Target, a bacterial DUF433-containing protein (possibly one domain of it): MQFEDYFYFFEDEIRLKGHRIWIDDVVNYYHQGYSPEQIASEFPGLKLEVLYATIAYYLHNQAQIDAYITQLKAWRERQYQTARTNSMMHRLRERVQRSP

Starting nanobody, numbered sequentially along the chain: QVQLVESGGGSVQPGESLRLSCQASGRLSDIKVVAWYRQAPGKQRELVARIRSSGDIAYGDSAWGRFTISRDNTRNTVYLQMTSLNVEDTAVYYCNGFRLNVPNGPTLLEYWGRGTQVTVSS

Modelled complex:
Amino acid sequence: MQFEDYFYFFEDEIRLKGHRIWIDDVVNYYHQGYSPEQIASEFPGLKLEVLYATIAYYLHNQAQIDAYITQLKAWRERQYQTARTNSMMHRLRERVQRSP
Amino acid sequence: QVQLVESGGGSVQPGESLRLSCQASGRLSDIKVVAWYRQAPGKQRELVARIRSSGDIAYGDSAWGRFTISRDNTRNTVYLQMTSLNVEDTAVYYCNGFRLNVPNGPTLLEYWGRGTQVTVSS
């Protein structure tokens, strides 16, 4: 079993397989100093195996995933700035679940 | 190596139409998100339209109701059909694409074309 088996890689997104949780959501809590147990409490129904696999994947690819998250944030900011007259629609789109 | 090349720009009168093309040198299916941006003199680059490989489409406010983005993987091309053009649409139009590369750690690869000029004047 490889780390990638825990994720769904779709377009520009890295989603935890079986969950509506993205890797940047988990990593953001990790950067704030949350313990794995504290992170789990933020995501009801997240299996601990999936959570620990996500953290391990992050630590194994830390430089690349940090860069990915930075690029993703920059891209989202460009979209937000461009669509400022539709800010309600832009915020709604960002909060809607990204996978079918 | 993927390159994005824009074409189809030119000078038109208000009310006329243009179709821009963005052709990928590699497989377009490897480019999961393709967008058109534009930049008018003295202004910041703004999103015009975006299409994902899934077919999901979004438009910026300036394009809504007038422009259509479409994707043709057999021709390795993304199109921007522009109708009801006005002077405010004068800009350099850029093709932009993203690919998530997963092997050996995930990397978001970004590609930009050199742009094509669209000029709308009477």

Nothing here was measured in a lab: the structures are predicted, and every effect is judged by computation.

## Variant 1: Arg52 to Leu, Asn96 to Ile

Per the model, changing nanobody Arg52 to Leu and Asn96 to Ile probably lowers affinity sharply relative to the template, meaning the best design so far (here, the starting nanobody). In CDR2, Arg52 forms salt bridges with target Glu11 and Asp12, while Asn96 in CDR3 only grazes target Arg78. The variant cannot be placed reliably on the target. Losing the positive charge is a plausible cause, but the two changes cannot be separated.

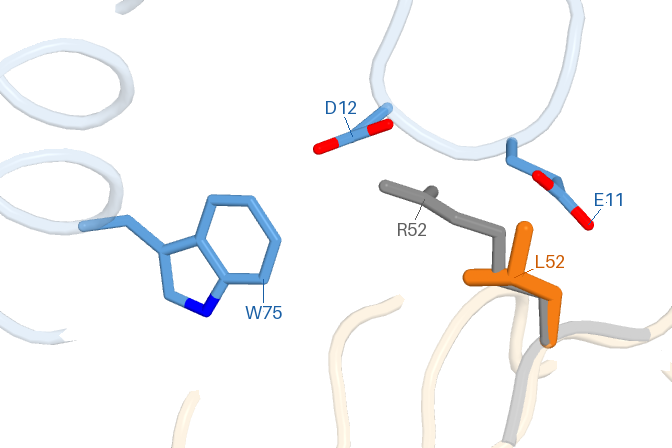
Arg52 to Leu, overlaid on the template's pose near target Glu11, Asp12 and Trp75, with the old side chain gray, the new one orange and target residues blue. Here and below, any dashes link polar atoms that lie close in one sampled model; the text counts only contacts that most of the models share.

## Variant 2: Gly105 to Phe

Note: Gly105 to Phe is expected to weaken the complex greatly. This CDR3 glycine hydrogen bonds through its backbone to target Gln64, and with Phe no trustworthy binding mode emerges. The loop may need glycine's backbone freedom, or may lack room for a ring.

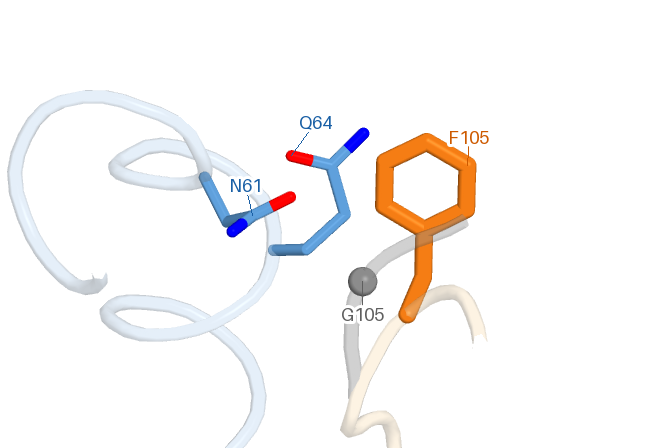
Gly105 to Phe, with target Asn61 and Gln64.

## Variant 3: Pro106 to Ser

Following Pro106 to Ser, the target is predicted to be bound far less well than by the template. The CDR3 proline nestles among target Ile14, Tyr57, Asn61 and Ile65; the Ser variant has no dependable placement. A small polar residue likely gives up both nonpolar contact and the ring that stiffens the loop.

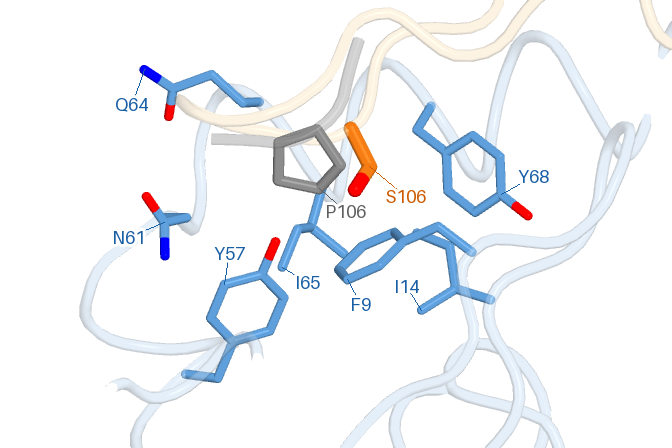
Pro106 to Ser, with target residues including Ile14, Tyr57, Asn61 and Ile65.

## Variant 4: Ser53 to Ala, Ala58 to Leu

Per the model, Ser53 to Ala together with Ala58 to Leu, both in CDR2, probably boosts affinity. Position 53 loses its side-chain hydrogen bond to target Glu11 but keeps the backbone one. Ala58 had no consistent partner, whereas Leu reaches target Ala83 and His90. Nanobody Arg50 also gains a hydrogen bond to target Gln79. The added nonpolar contact is an appealing explanation, though neither change is tested alone. Both go into the template.

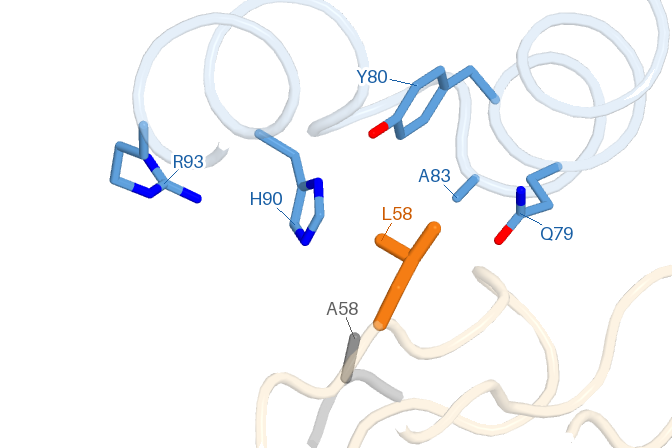
Ala58 to Leu, with target residues including Tyr80, Ala83 and His90.

## Variant 5: Glu110 to Asp

Note: Glu110 to Asp is expected to leave the complex about as stable as before. Glu110 in CDR3 forms a salt bridge with target Arg78, which the shorter Asp does not maintain. Either that bridge contributes little, or gains elsewhere offset it, such as a hydrogen bond from nanobody Asp56 to target His90. The template keeps Glu.

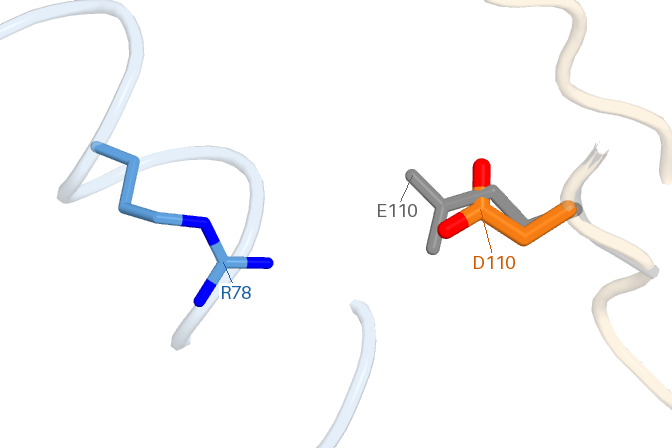
Glu110 to Asp, with target Arg78.

## Variant 6: Asn104 to Gly

Following Asn104 to Gly, the target should be bound about as well as by the template, according to the prediction. This CDR3 position hydrogen bonds to target Gln64 through its backbone, which Gly does too. The side chain appears dispensable, but removing it brings no advantage, so Asn stays.

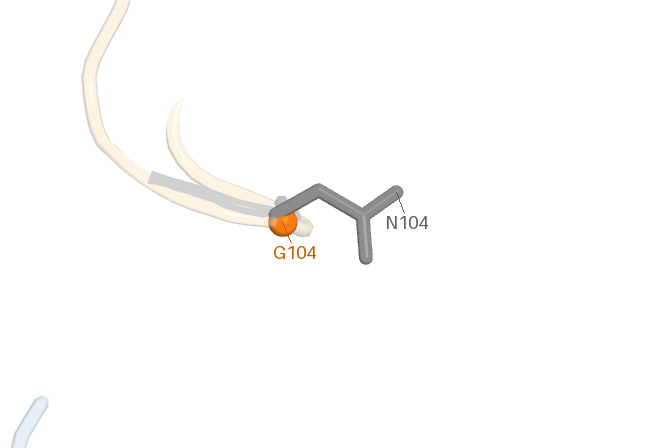
Asn104 to Gly, with no target residue close enough to draw.

## Variant 7: Val102 to Leu

Per the model, Val102 to Leu probably lowers affinity by a wide margin. Both residues lie against target Phe9 from CDR3, so the local contact does not explain the drop. Farther away, nanobody Leu58 loses target His90 and Asp61 loses target Ala83. Perhaps the longer side chain shifts how the whole nanobody sits.

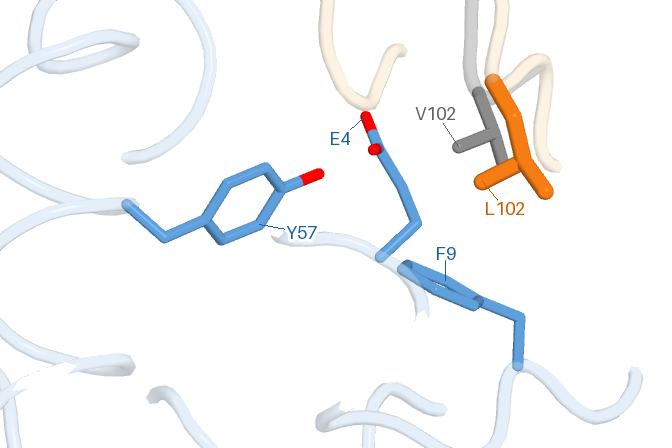
Val102 to Leu, with target Glu4, Phe9 and Tyr57.

## Variant 8: Arg52 to Leu

Note: Arg52 to Leu, this time alone, is expected to weaken the complex. In the current template, Arg52 pairs with target Glu11, Asp12 and Glu94, despite lying near the like charge of target Arg98. Leu still touches Glu11 but cannot form salt bridges, suggesting that this acidic patch wants a positive partner. The drop is smaller than in variant 1, which may implicate Asn96 to Ile there, although the templates differ.

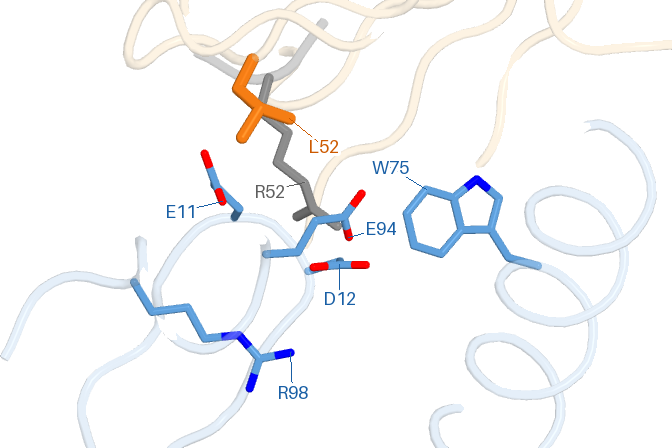
Arg52 to Leu, with target Glu11, Asp12, Trp75, Glu94 and Arg98.

## Variant 9: Leu58 to Pro, Phe98 to Glu

Following Leu58 to Pro and Phe98 to Glu, predicted binding is much poorer than the template's. Leu58 had contacted target Ala83 and His90, and Phe98 in CDR3 had rested on target Trp75. The model now finds no convincing arrangement. Proline could distort the CDR2 backbone, and Glu puts a negative charge beside an aromatic surface near target Asp12. Either could be responsible.

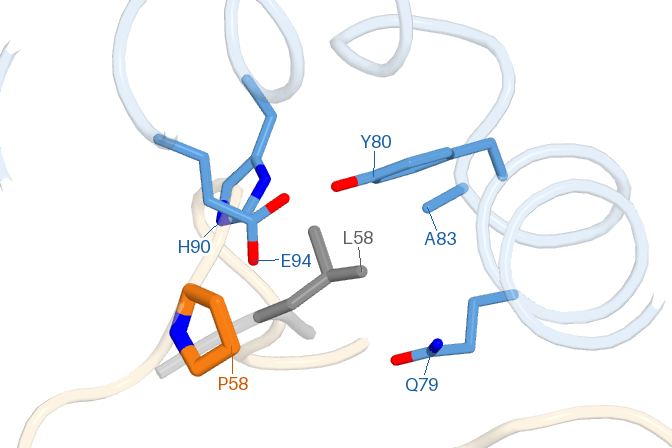
Leu58 to Pro, overlaid on the template's pose near target Tyr80, Ala83 and His90.

## Variant 10: Leu58 to Thr, Leu108 to Ile

Per the model, Leu58 to Thr with Leu108 to Ile probably cuts affinity severely. Thr58 makes no lasting contact where Leu met target Ala83 and His90. In CDR3, Ile108 keeps target Tyr68 and Gln71 but loses Asp12, Leu72 and the backbone hydrogen bond to Gln71. Nanobody Gly105 also loses its bond to target Gln64. Both sites thin out, so this variant cannot apportion the blame.

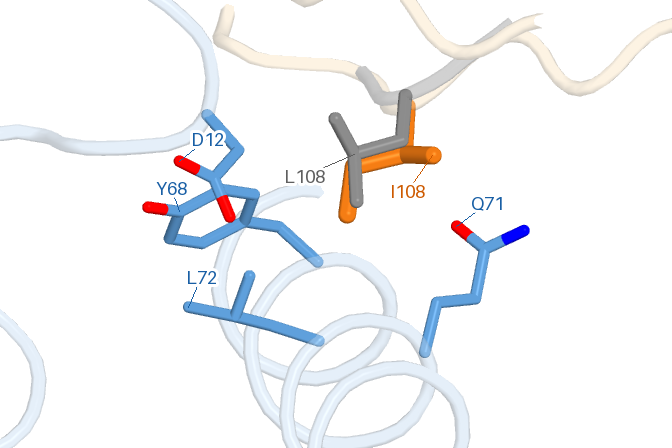
Leu108 to Ile, with target Asp12, Tyr68, Gln71 and Leu72.

## Variant 11: Val33 to Ile

Note: Val33 to Ile is expected to strengthen the complex. Val33 in CDR1 touches target Asp12 and Trp75, and Ile keeps those while reaching Glu11 as well. In CDR3, Thr107 gains a hydrogen bond to target Gln64. The extra carbon plausibly fills spare room while preserving valine's branching next to the backbone. Ile33 joins the template.

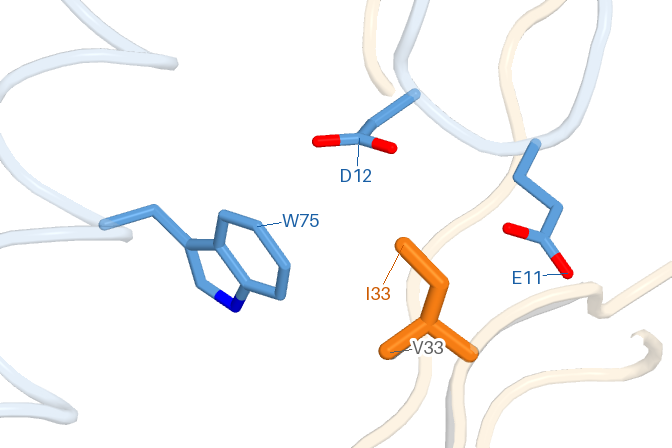
Val33 to Ile, with target Glu11, Asp12 and Trp75.

## Variant 12: Phe98 to Leu

Following Phe98 to Leu, the target is predicted to be bound better than by the template. Both side chains sit against target Trp75, so an aromatic partner seems unnecessary. Nanobody Leu100 takes up a contact with target Asp12 as Leu108 releases it, and Leu58 picks up target Ala83. The smaller Leu may let the surfaces settle together more comfortably. It is carried forward.

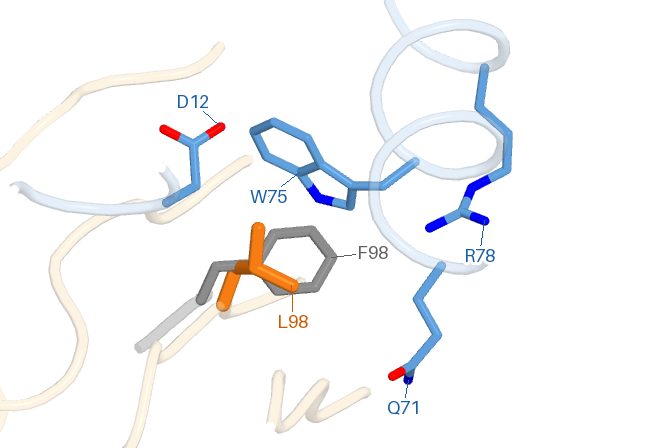
Phe98 to Leu, with target Asp12, Gln71, Trp75 and Arg78.

## Variant 13: Leu108 to Ile

Per the model, Leu108 to Ile on its own probably lowers affinity drastically. Leu108 fits against target Tyr68, Gln71 and Leu72, while the Ile variant cannot be positioned with any certainty. The two residues are isomers, so the likely issue is shape: Ile branches closer to the backbone. This change may have been enough to cause the drop in variant 10.

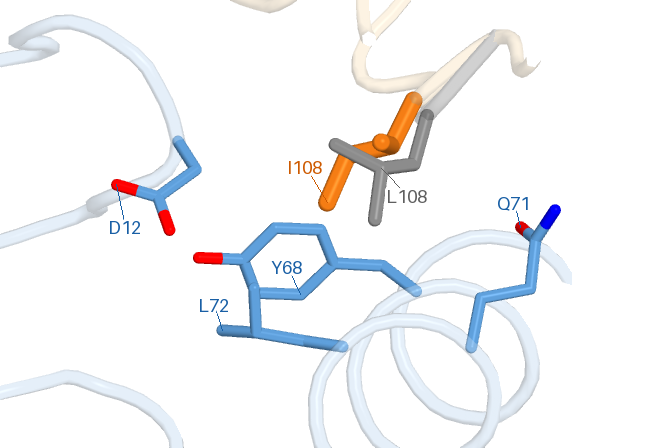
Leu108 to Ile, overlaid on the template's pose near target Asp12, Tyr68, Gln71 and Leu72.

## Variant 14: Arg52 to Tyr

Note: Arg52 to Tyr is expected to weaken the complex. Tyr stays in touch with target Glu11 but gives up the salt bridges to Glu11, Asp12 and Glu94. Framework contacts with target Gln79 and Thr82 also rearrange. As with Leu, a neutral side chain seems a poor substitute for the charge, even when it is large and carries a hydroxyl.

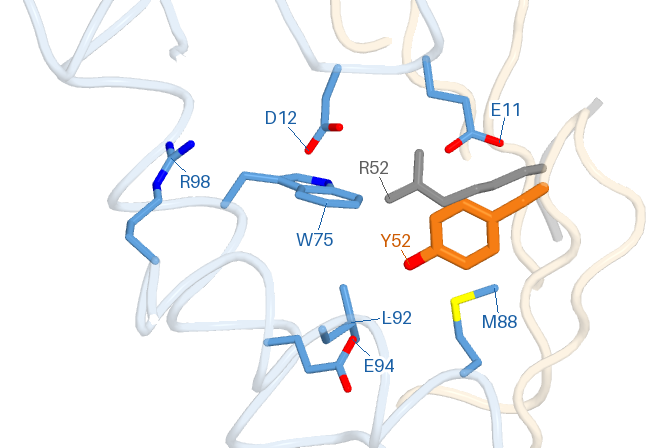
Arg52 to Tyr, with target residues including Glu11, Asp12, Glu94 and Arg98.

## Variant 15: Lys32 to Trp

Following Lys32 to Trp, the model expects the target to be bound less well than by the template. Both residues contact target Glu11 from CDR1, but with Trp, nanobody Ser54 loses a hydrogen bond to that glutamate. The bulky ring may disturb the bonding around Glu11, and it removes a positive charge from an acidic neighborhood.

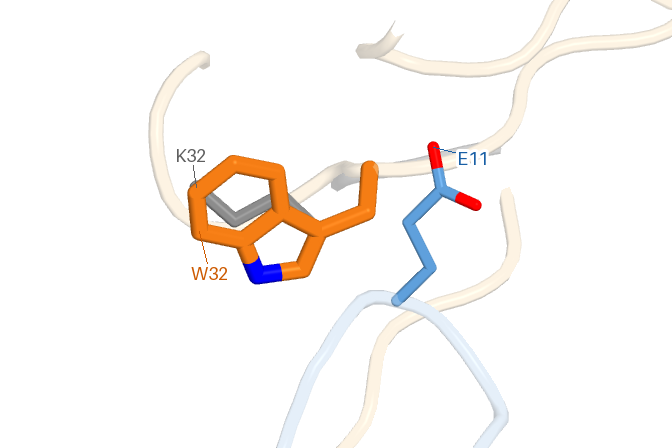
Lys32 to Trp, with target Glu11.

## Variant 16: Asn104 to Leu

Per the model, Asn104 to Leu probably makes little difference to affinity. The backbone hydrogen bond to target Gln64 survives, and the new side chain finds no partner. With Asn, Gly and Leu all faring similarly, this position appears to contribute through its backbone. The template keeps Asn.

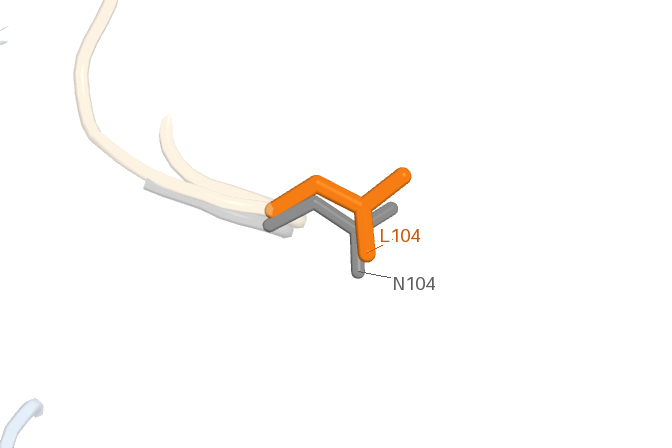
Asn104 to Leu, with no target residue near enough to show.

## Variant 17: Arg52 to Met, Leu58 to Val

Note: Arg52 to Met with Leu58 to Val is expected to weaken the complex substantially. Met52 retains contact with target Glu11 but none of the salt bridges. Leu58 had spanned target Tyr80, Ala83 and His90, whereas the shorter Val just brushes His90. The drop exceeds those for single replacements of Arg52, which hints that both losses matter without proving it.

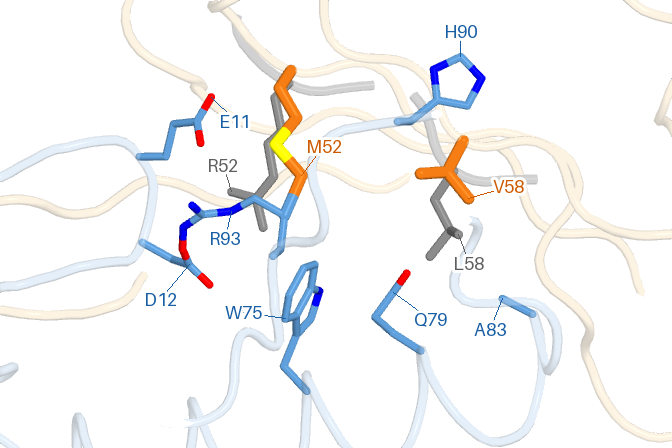
Arg52 to Met and Leu58 to Val, with target residues including Glu11, Asp12, Ala83 and His90.

## Variant 18: Leu98 to Ile

Following Leu98 to Ile, the target is predicted to be held more weakly than by the template. Ile still meets target Trp75, so that contact alone does not explain the result. Elsewhere, nanobody Leu58 loses target Ala83, and framework Asp61 loses hydrogen bonds to the backbone of target Thr82 and Arg84. The different branching may nudge the nanobody enough to loosen these distant contacts.

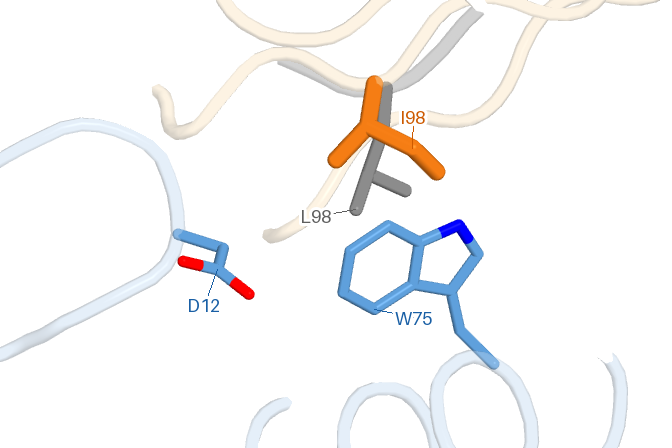
Leu98 to Ile, with target Asp12 and Trp75.

## Variant 19: Ile33 to Val, Leu98 to Arg

Per the model, Ile33 to Val with Leu98 to Arg probably lowers affinity steeply. Val33 keeps target Asp12 but loses Glu11 and Trp75. Arg98 on the nanobody stays against Trp75 and adds a salt bridge to Asp12, while nanobody Arg50 loses its hold on target Gln79. The new bridge evidently does not make up for the rest. Since Val33 undoes an earlier gain, Arg cannot take all the blame.

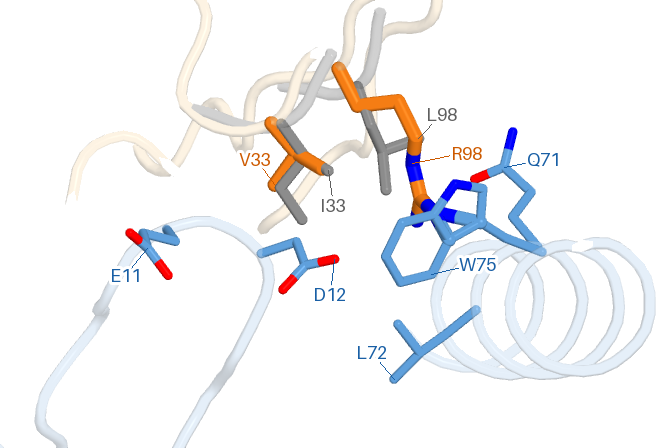
Ile33 to Val and Leu98 to Arg, with target residues including Glu11, Asp12 and Trp75.

## The resulting design

The best design overall is variant 12, which carries Val33 to Ile, Ser53 to Ala, Ala58 to Leu and Phe98 to Leu. It is predicted to bind far better than the starting nanobody, with a confidently modelled interface.

Final sequence: QVQLVESGGGSVQPGESLRLSCQASGRLSDIKIVAWYRQAPGKQRELVARIRASGDILYGDSAWGRFTISRDNTRNTVYLQMTSLNVEDTAVYYCNGLRLNVPNGPTLLEYWGRGTQVTVSS

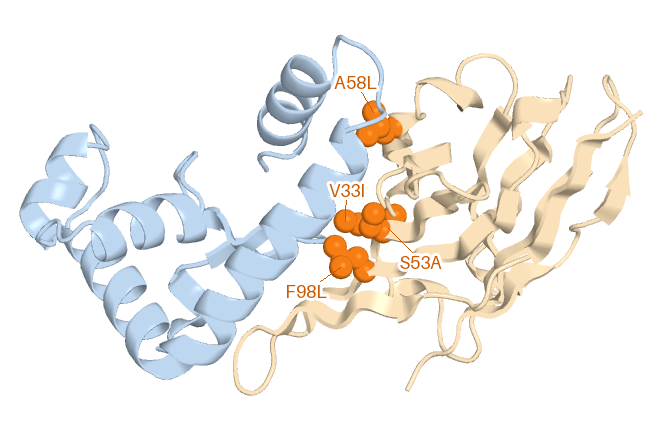
The final complex, with the target pale blue, the nanobody pale orange and side chains that differ from the start as orange spheres.

## What this target wants from a binder

The predictions favor a positive charge facing target Glu11, Asp12 and Glu94, supplied by nanobody Arg52. Nearby, Lys32 is preferred to Trp, and positions 53 and 54 hydrogen bond to target Glu11.

Against target Trp75, they favor medium-sized nonpolar side chains: Ile at 33, and Leu over Phe or Ile at 98. Leu58 covers target Tyr80, Ala83 and His90, though it was only ever changed alongside another residue. Framework Leu47 and Asp61 extend the interface along target Gln79 to Arg84, but were not varied.

In CDR3, the predictions favor keeping Val102 on target Phe9, Gly105 beside target Gln64, Pro106 among target Ile14, Tyr57 and Ile65, and Leu108 against target Tyr68 and Leu72. Position 104 looks tolerant, and 110 accepts Asp.

They argue against neutral residues at 52, bulk at 105, Ser at 106 and, less certainly, charge at 98 or shorter side chains at 58. Above all, avoid treating Val, Leu and Ile as interchangeable, since a single carbon or a shifted branch can move predicted affinity in either direction.